A cysteine lies at the heart of this binding site, in the Cys-X-X-Cys-His motif through which c-type cytochromes attach their heme. The target is one such cytochrome, from Alloalcanivorax marinus, or possibly a single domain of it, and the binder is a 91-residue minibinder. Everything said here about structure and binding comes from computed predictions, not from measurement.

Target sequence: MARALPDTLPALTADADTLDRGRDLYNDNCGICHGFSALGGGVVPDLRYLDEQGHQAFPAIVAGLYADKGMPSFAGDLSLEQVKAIHKYLIKRTGDLRRELQSAP

Starting binder sequence: SEAERILRILQALAAREGLSPIVRRPVEAAIRMLERVKRTVSSPELIQVILEAMAFNVRRVLHEHGELAIRPGESPLEFFRRLAREMAERQ

The predicted pose of the binder on its target:
Amino acid sequence: MARALPDTLPALTADADTLDRGRDLYNDNCGICHGFSALGGGVVPDLRYLDEQGHQAFPAIVAGLYADKGMPSFAGDLSLEQVKAIHKYLIKRTGDLRRELQSAP
Amino acid sequence: SEAERILRILQALAAREGLSPIVRRPVEAAIRMLERVKRTVSSPELIQVILEAMAFNVRRVLHEHGELAIRPGESPLEFFRRLAREMAERQ
């Protein structure tokens, strides 16, 4: 079964500076495992396919909700504002992928 | 441990003068992640998954920027040893 992008995404309300900061924070902290620029394809989840529960739980996941599954906690390393910027970047990346897939011939 | 050996390799690589920023950035990200893993993950099996993910992503980004050839069948330790060797040869 082909992997489907989520039908709905959280609203993306972020200016360009916030998205730039989120991209840099993602690449510095998350990309080493989840793929730089959120490209996925490795042995861990592609975050462009984060589902509704994942979006709702995103701060908790970054804070260690799945530490027992191998997703290290970033509590104490990233502020809430930094986590929100990363999250907005990931929402943008899902949107980018959706548009790419919709424009394929 | 394999994680400790990889960390030592990455630290030595990051200490080199003249390391390309394209190589330095993922190397430093890998160092930060291994330090975090040491503090927060105790399962050897989960640590190995993290090492595999790190090697995969560093290999991909460096290959995409023309810094490193793909070589199939490398363990994480073998990959990071090769990376260090190839960077040393460029100086």
């Amino acid at each position: 079964m082909a992997r489907a992008l989520p039908d709905t995404l959280p609203a993306l309300t972020a200016d360009a500076d916030t998205l730039d900061r989120g991209r840099d924070l993602y690449n510095d902290n998350c990309g080493i495992c989840h793929g730089f620029s959120a490209l996925g394809g490795g042995v861990v989840p592609d975050l462009r396919y984060l589902d509704e529960q994942g979006h709702q739980a995103f701060p908790a996941i970054v804070a260690g909700l799945y530490a027992d599954k191998g997703m290290p906690s970033f509590a104490g390393d990233l502020s809430l504002e930094q986590v929100k910027a990363i999250h907005k970047y990931l929402i943008k990346r899902t949107g980018d992928l959706r548009r790419e897939l919709q424009s394929a011939p | 441990s394999e994680a400790e050996r990889i960390l030592r390799i990455l630290q030595a690589l990051a200490a080199r003068e003249g390391l390309s920023p394209i190589v330095r950035r993922p190397v430093e990200a890998a160092i930060r992640m291994l330090e975090r893993v040491k503090r927060t993950v105790s399962s050897p099996e989960l640590i190995q998954v993290i090492l595999e993910a790190m090697a995969f992503n560093v290999r991909r980004v460096l290959h995409e920027h023309g810094e490193l050839a793909i070589r199939p069948g490398e363990s994480p330790l073998e990959f990071f040893r090769r990376l260090a060797r190839e960077m040393a040869e460029r100086q």

That cysteine is the target's Cys33. The binder's second and third helices cover it and the neighboring Ile32, reaching out to the target's Asp28, Phe36, the glycine-rich loop around Gly41, and the stretch from Lys69 to Asp77. Each candidate carries mutations in the binder and is compared with the baseline, the best design so far, which at first is the starting sequence.

What happens with T40I, where the binder's Thr40, in helix 2, only grazes the target's Pro72?

Prediction: The candidate binds more weakly. Ile40 packs against target Ser73, and binder Met33 picks up target Phe74, so the contacts do not explain the loss. The baseline stays.

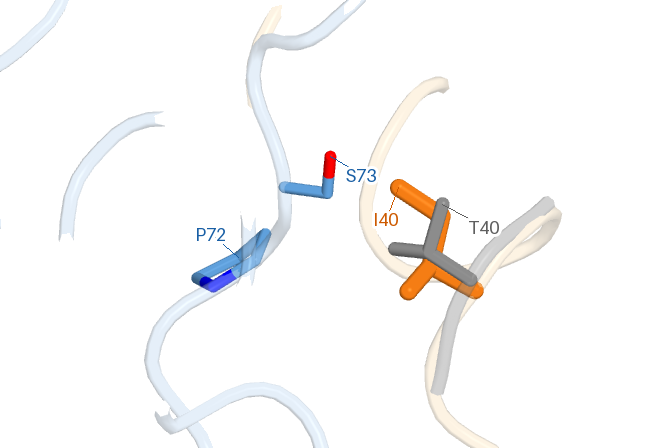
T40I near target Pro72 and Ser73, with the old side chain in gray, the new one in orange and the target's residues in blue. These views use one predicted model apiece and draw its polar contacts as dashes; the text counts only contacts that most of the models share.

How does I50V+E64Y fare? Both sit in helix 3, where Ile50 brushes target Cys33, Gly70 and Pro72, and Glu64 brushes Leu39.

Prediction: A large loss. Val50 no longer reaches Pro72, Tyr64 finds no steady partner, and binder Met33 shifts from target Cys33 to Phe74. The shorter valine may leave a gap, but either mutation could be responsible, and neither is kept.

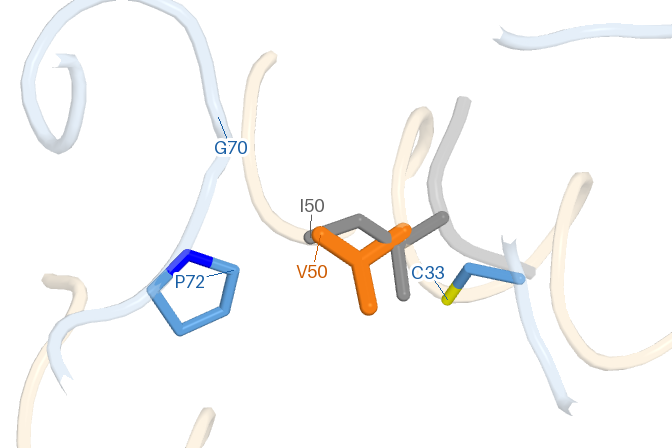
I50V beside target Cys33, Gly70 and Pro72.

Ala30, in helix 2, rests on the target's Ile32. What does A30G do?

Prediction: Binding is about the same. Glycine has no side chain and makes only glancing contact with Ile32, which suggests that the alanine's methyl group contributes little. The baseline keeps Ala30.

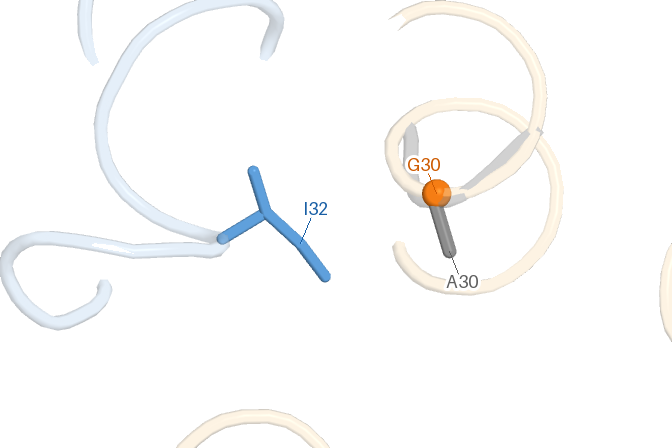
A30G next to target Ile32.

What about L46Y+A53V, in helix 3, where Leu46 lies against target Lys69 and Gly70, and Ala53 against Cys33?

Prediction: This pair binds more weakly and is set aside. Tyr46 extends to target Asp68, Val53 adds Gly41 and Val44, and binder Val41 meets target Pro72, while binder Phe56 loses Gly42. The added bulk may disturb how the helix sits, though the two mutations cannot be judged separately.

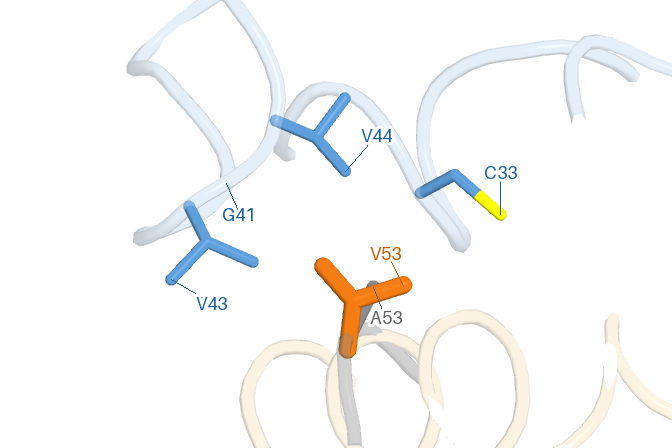
A53V among target Cys33, Gly41, Val43 and Val44.

Where does I50K+F56L lead? Ile50 lightly touches target Cys33, Gly70 and Pro72, while Phe56, further along helix 3, covers Gly41 and Gly42.

Prediction: To a loss, so the baseline holds. Lys50 hydrogen-bonds to the backbone of Gly70, but Leu56 retains only Gly42, and binder Arg25 loses its salt bridge to target Asp24. Glycines expose flat backbone, which an aromatic ring may cover better than leucine does, although the lysine could also be costly.

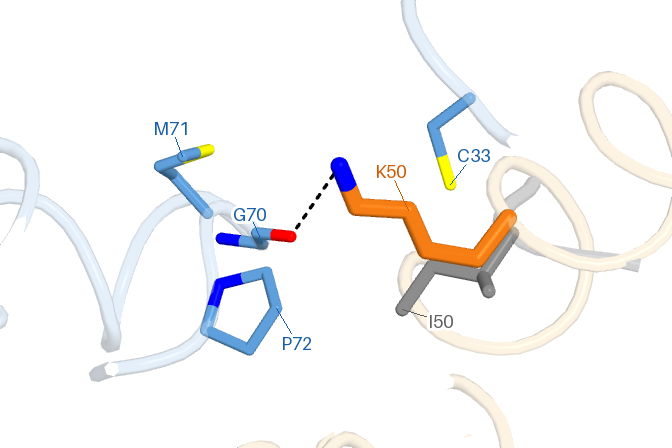
I50K with target Cys33, Gly70, Met71 and Pro72.

And I50Y+R60E? Ile50 has the same light contacts, and Arg60, in helix 3, hydrogen-bonds to the backbone of target Gly40.

Prediction: The candidate binds far more weakly and is dropped. It has no reliable modelled pose, so its contacts cannot be read. Tyrosine may be too large here, or glutamate may fail because it cannot donate arginine's hydrogen bond.

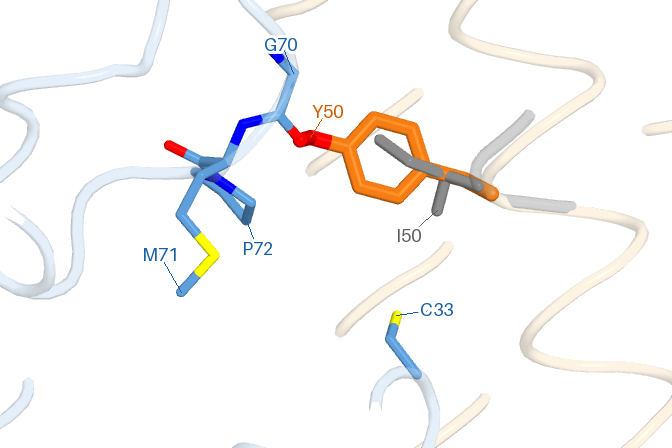
I50Y and target Cys33, Gly70, Met71 and Pro72.

In helix 2, Pro26 leans on target Phe36 and Arg39 forms a salt bridge with Asp77. What follows from P26G+R39S?

Prediction: Weaker binding, and the baseline is unchanged. Gly26 merely skims target Ile32, and Ser39 has no lasting contact. Nonpolar packing and a charge pair disappear together, and either could account for the loss.

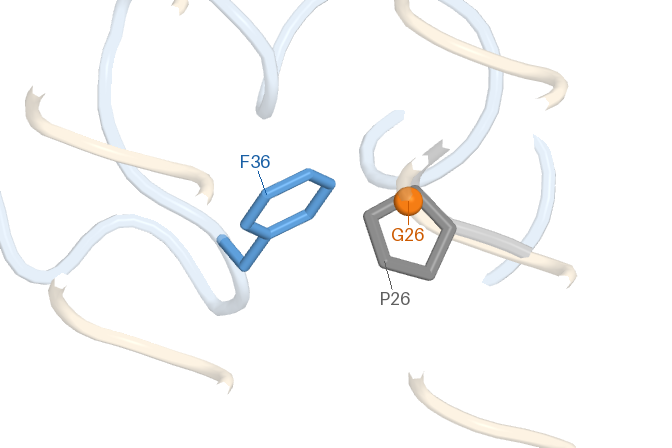
P26G by target Phe36.

What does A29I do, given that Ala29, in helix 2, just reaches target Asp28 and Ile32?

Prediction: It binds more tightly and becomes the baseline. Ile29 packs against both residues, probably filling space that alanine leaves open. The gain comes despite shifts nearby: binder Arg25 loses target Asp24, Pro26 loses Phe36, and Met33 trades Cys33 for Phe74.

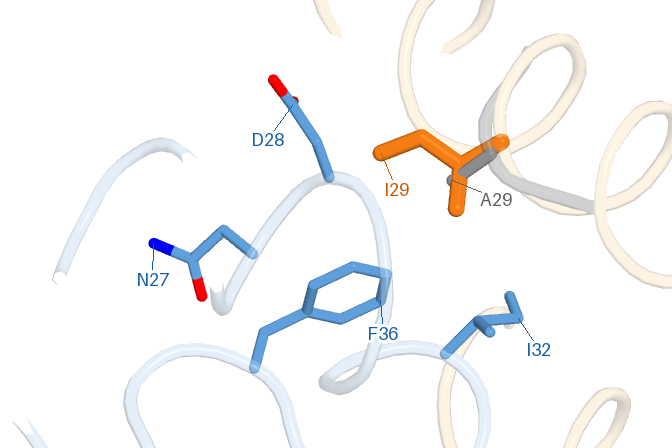
A29I among target Asn27, Asp28, Ile32 and Phe36.

How does V49L+A53K compare? In helix 3, Val49 skims target Val43 and Val44, and Ala53 sits against Cys33.

Prediction: A large loss, and neither mutation is kept. Leu49 only brushes target Lys69, Lys53 packs on Cys33 and Val44, and binder Arg36 loses Pro72. A long, charged side chain plausibly fits poorly in this nonpolar spot. Both larger residues tried at position 53 accompany losses, though each comes with another mutation.

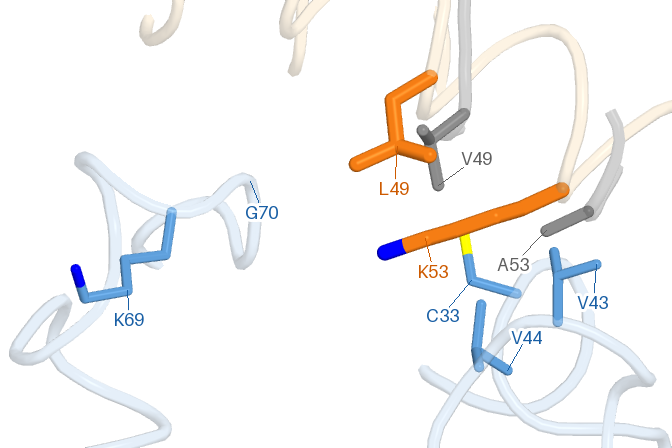
A53K and V49L near target Cys33, Val43, Val44, Lys69 and Gly70.

Arg71 lies in a binder loop and has no steady contact with the target. What is the effect of R71V?

Prediction: Essentially none. Valine also stays clear of the target, so the interface presumably does not feel the lost charge. Arg71 remains.

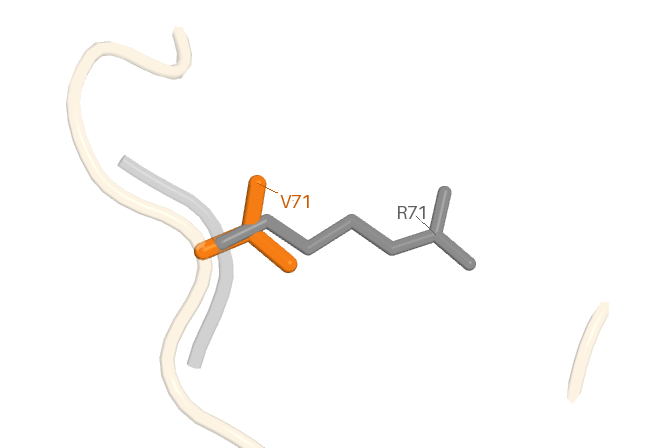
R71V, with no target residue close enough to draw.

What about R60Q, at the arginine that hydrogen-bonds to the backbone of target Gly40?

Prediction: The candidate binds more weakly, so Arg60 stays. Gln60 makes no steady contact, although binder Met33 regains target Cys33. Glutamine can donate hydrogen bonds, but it is shorter and uncharged, so this spot seems to need arginine's reach or charge. That also fits the earlier loss involving glutamate.

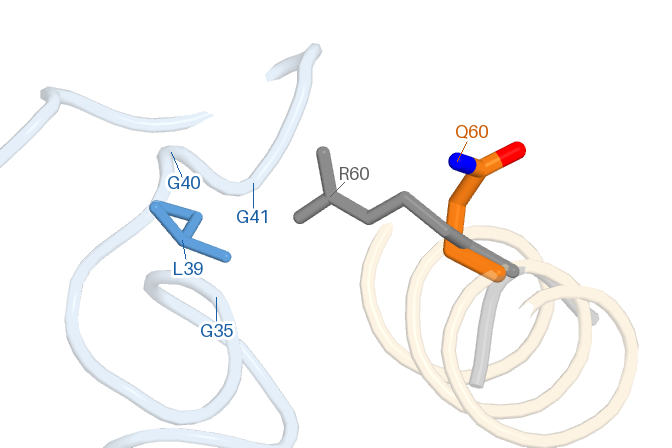
R60Q facing target Gly35, Leu39, Gly40 and Gly41.

Arg36, in helix 2, lies across target Pro72 and Phe74 and forms a salt bridge with Asp77. What does R36E bring?

Prediction: Much weaker binding, and the mutation is discarded. The model cannot place this binder with confidence, so the reason is an inference from chemistry: glutamate would set a negative charge against Asp77 and offer less chain for packing.

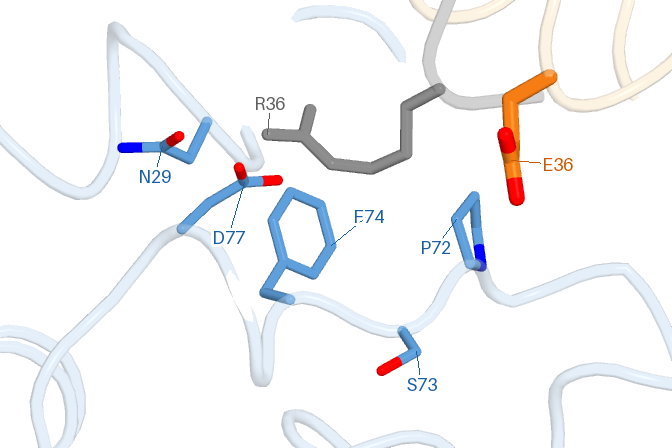
R36E with target Asn29, Pro72, Ser73, Phe74 and Asp77.

What comes of R16Y+L46N? Arg16, in a loop, has no regular target partner, while Leu46 rests on target Lys69 and Gly70.

Prediction: A gain, and both mutations enter the baseline. Asn46 keeps the leucine's contacts and adds a hydrogen bond to the backbone of target Asp68, while Tyr16 stays off the interface. The small amide seems the likelier cause, but it is not tested alone.

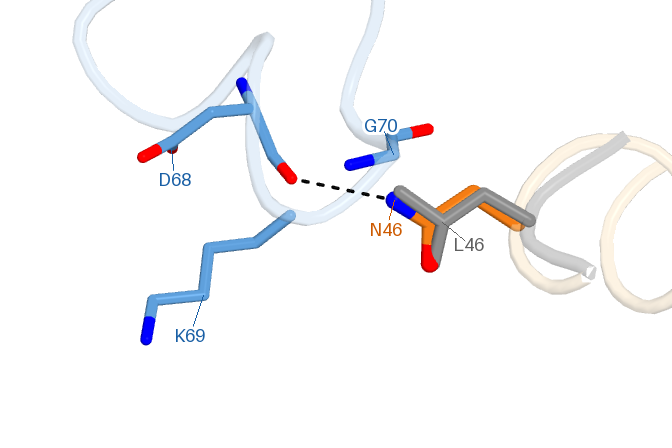
L46N against target Asp68, Lys69 and Gly70.

How does M33L+N46H do? The binder's Met33, in helix 2, packs on target Ile32 and Phe74, and Asn46 bonds to Asp68 while touching Lys69 and Gly70.

Prediction: It binds more weakly and is not carried forward. Leu33 holds Ile32 but exchanges Phe74 for Cys33, His46 keeps the packing without the hydrogen bond, and binder Ala53 loses target Val44. Methionine's flexible reach and asparagine's bond may each matter.

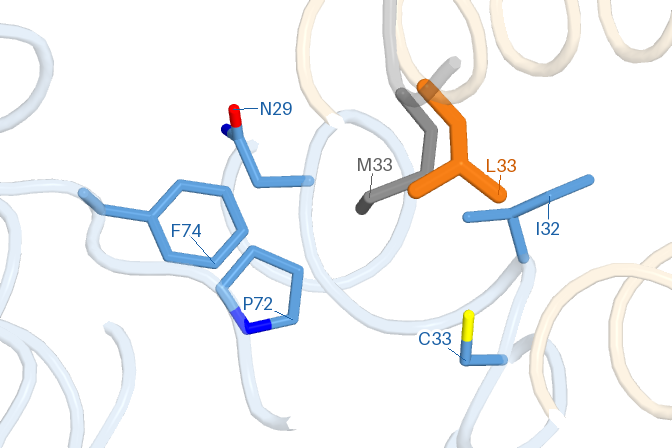
M33L amid target Asn29, Ile32, Cys33, Pro72 and Phe74.

Val27 belongs to helix 2 but makes no steady target contact. What does V27A do?

Prediction: Binding is little changed. Ala27 does not engage the target either, which probably explains why the side chain can be trimmed. The baseline retains valine.

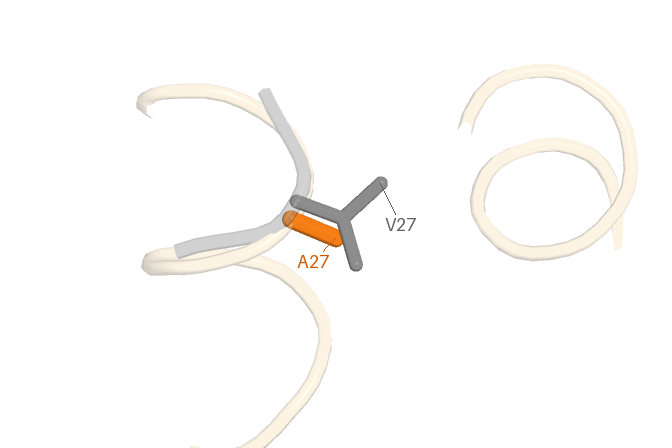
V27A, with no target residue near enough to show.

What happens with M54F+V58I, in helix 3, where Met54 presses on target Ile32 and Val58 grazes it?

Prediction: Neither a gain nor a loss, so the baseline stands. Phe54 spans Ile32 and Cys33, Ile58 packs on Ile32, and binder Pro26 regains target Phe36, while Ala53 loses Val44. The patch appears to accept larger nonpolar groups here without rewarding them.

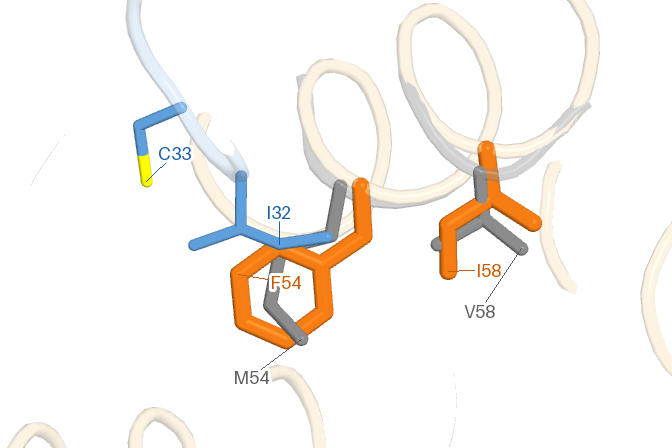
M54F and V58I around target Ile32 and Cys33.

And A30G+V49D? In this baseline Ala30 only brushes target Ile32, as Val49 does Val43 and Val44.

Prediction: Binding stays about level, and the pair is not adopted. Gly30 still skims Ile32 and Asp49 skims Val43, while binder Met33, Val41 and Val58 pick up target Cys33, Gly70 and Ile32, respectively. Tolerance of a charge suggests that position 49 is peripheral, which points toward Lys53 as the cause of the earlier large loss.

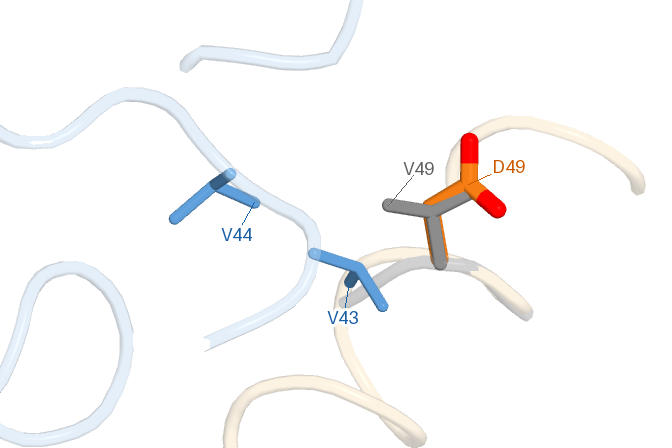
V49D near target Val43 and Val44.

Ile29 packs against target Asp28 and Ile32. What does I29A, a return to the starting residue, do?

Prediction: The candidate binds more weakly, so isoleucine stays. Ala29 has only slight contact with target Asn27, Asp28 and Ile32, and the return of binder Pro26 to Phe36 and Met33 to Cys33 does not compensate. Swaps in both directions now support the larger nonpolar side chain.

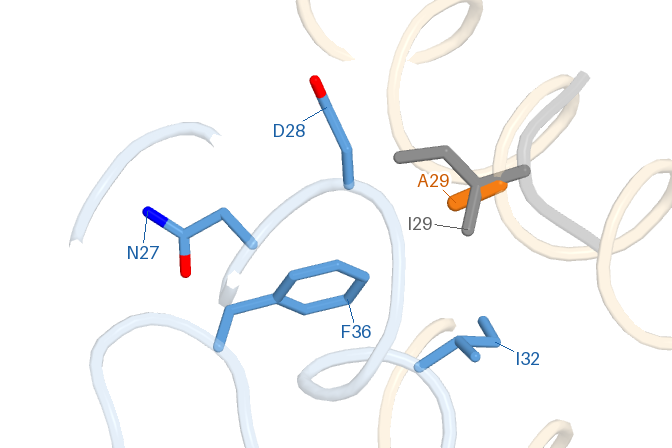
I29A beside target Asn27, Asp28, Ile32 and Phe36.

What about R36K+V41I? Arg36 covers target Pro72 and Phe74 and pairs with Asp77, while the binder's Val41, in the loop after helix 2, touches Pro72.

Prediction: This candidate binds more tightly and becomes the baseline. Lys36 preserves the packing and salt bridge and adds a hydrogen bond to the backbone of target Ser73, while Ile41 reaches Gly70 as well as Pro72. Binder Pro26 regains Phe36, and Arg39 gives up its bridge to Asp77. Retaining the positive charge while fitting this loop more closely may explain the gain, which belongs to the pair.

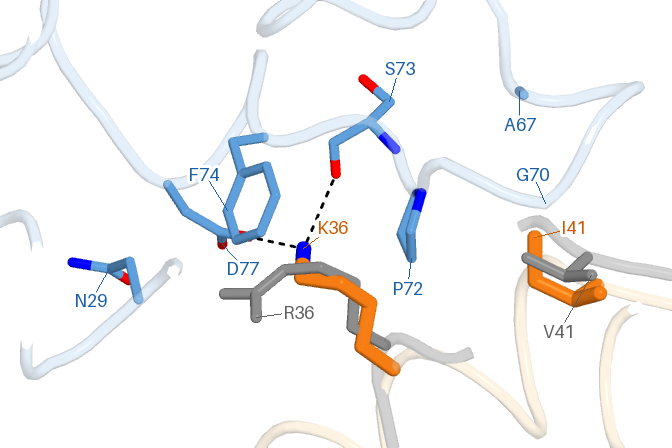
R36K and V41I with target Gly70, Pro72, Ser73, Phe74 and Asp77.

The best design overall therefore carries R16Y+A29I+R36K+V41I+L46N. It is predicted to bind far more tightly than the starting design, with a confidently modelled interface.

Final binder sequence: SEAERILRILQALAAYEGLSPIVRRPVEIAIRMLEKVKRTISSPENIQVILEAMAFNVRRVLHEHGELAIRPGESPLEFFRRLAREMAERQ

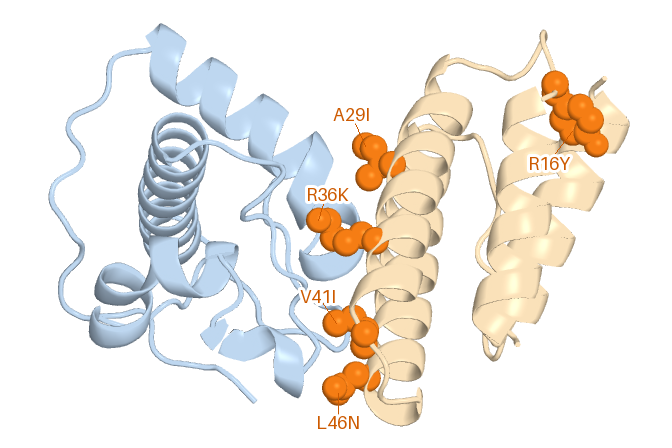
The whole final complex, with the target in pale blue, the binder in pale orange and the side chains that differ from the start as orange spheres.

So what does this target want from a binder? The predictions favor nonpolar cover over the target's Ile32 and Cys33, supplied by binder Ile29, Met33, Ala53 and Met54, with the evidence clearest for isoleucine at position 29. In the modelled complex, binder Pro26 and Val61 flank target Phe36, and Phe56 lies on the glycine-rich loop. Binder Arg25 pairs with target Asp28, while Arg32 and Asn57 hydrogen-bond to the target's backbone, though these three and Val61 are never varied.

Around that core, the predictions favor a long, positively charged side chain at binder position 36, facing target Asp77, and arginine at 60, reaching the backbone of Gly40. Asparagine at 46 and isoleucine at 41 seem to suit the target's Asp68 to Pro72 stretch, although each arrives with another mutation.

The predictions argue against a negative charge at binder position 36, against giving up Arg60, and against isoleucine at 40. More tentatively, they disfavor enlarging Ala53 or replacing Ile50, changes tried only in pairs. Positions 27, 30, 49 and 71 tolerate some variation, and added contact alone is no assurance of a predicted gain.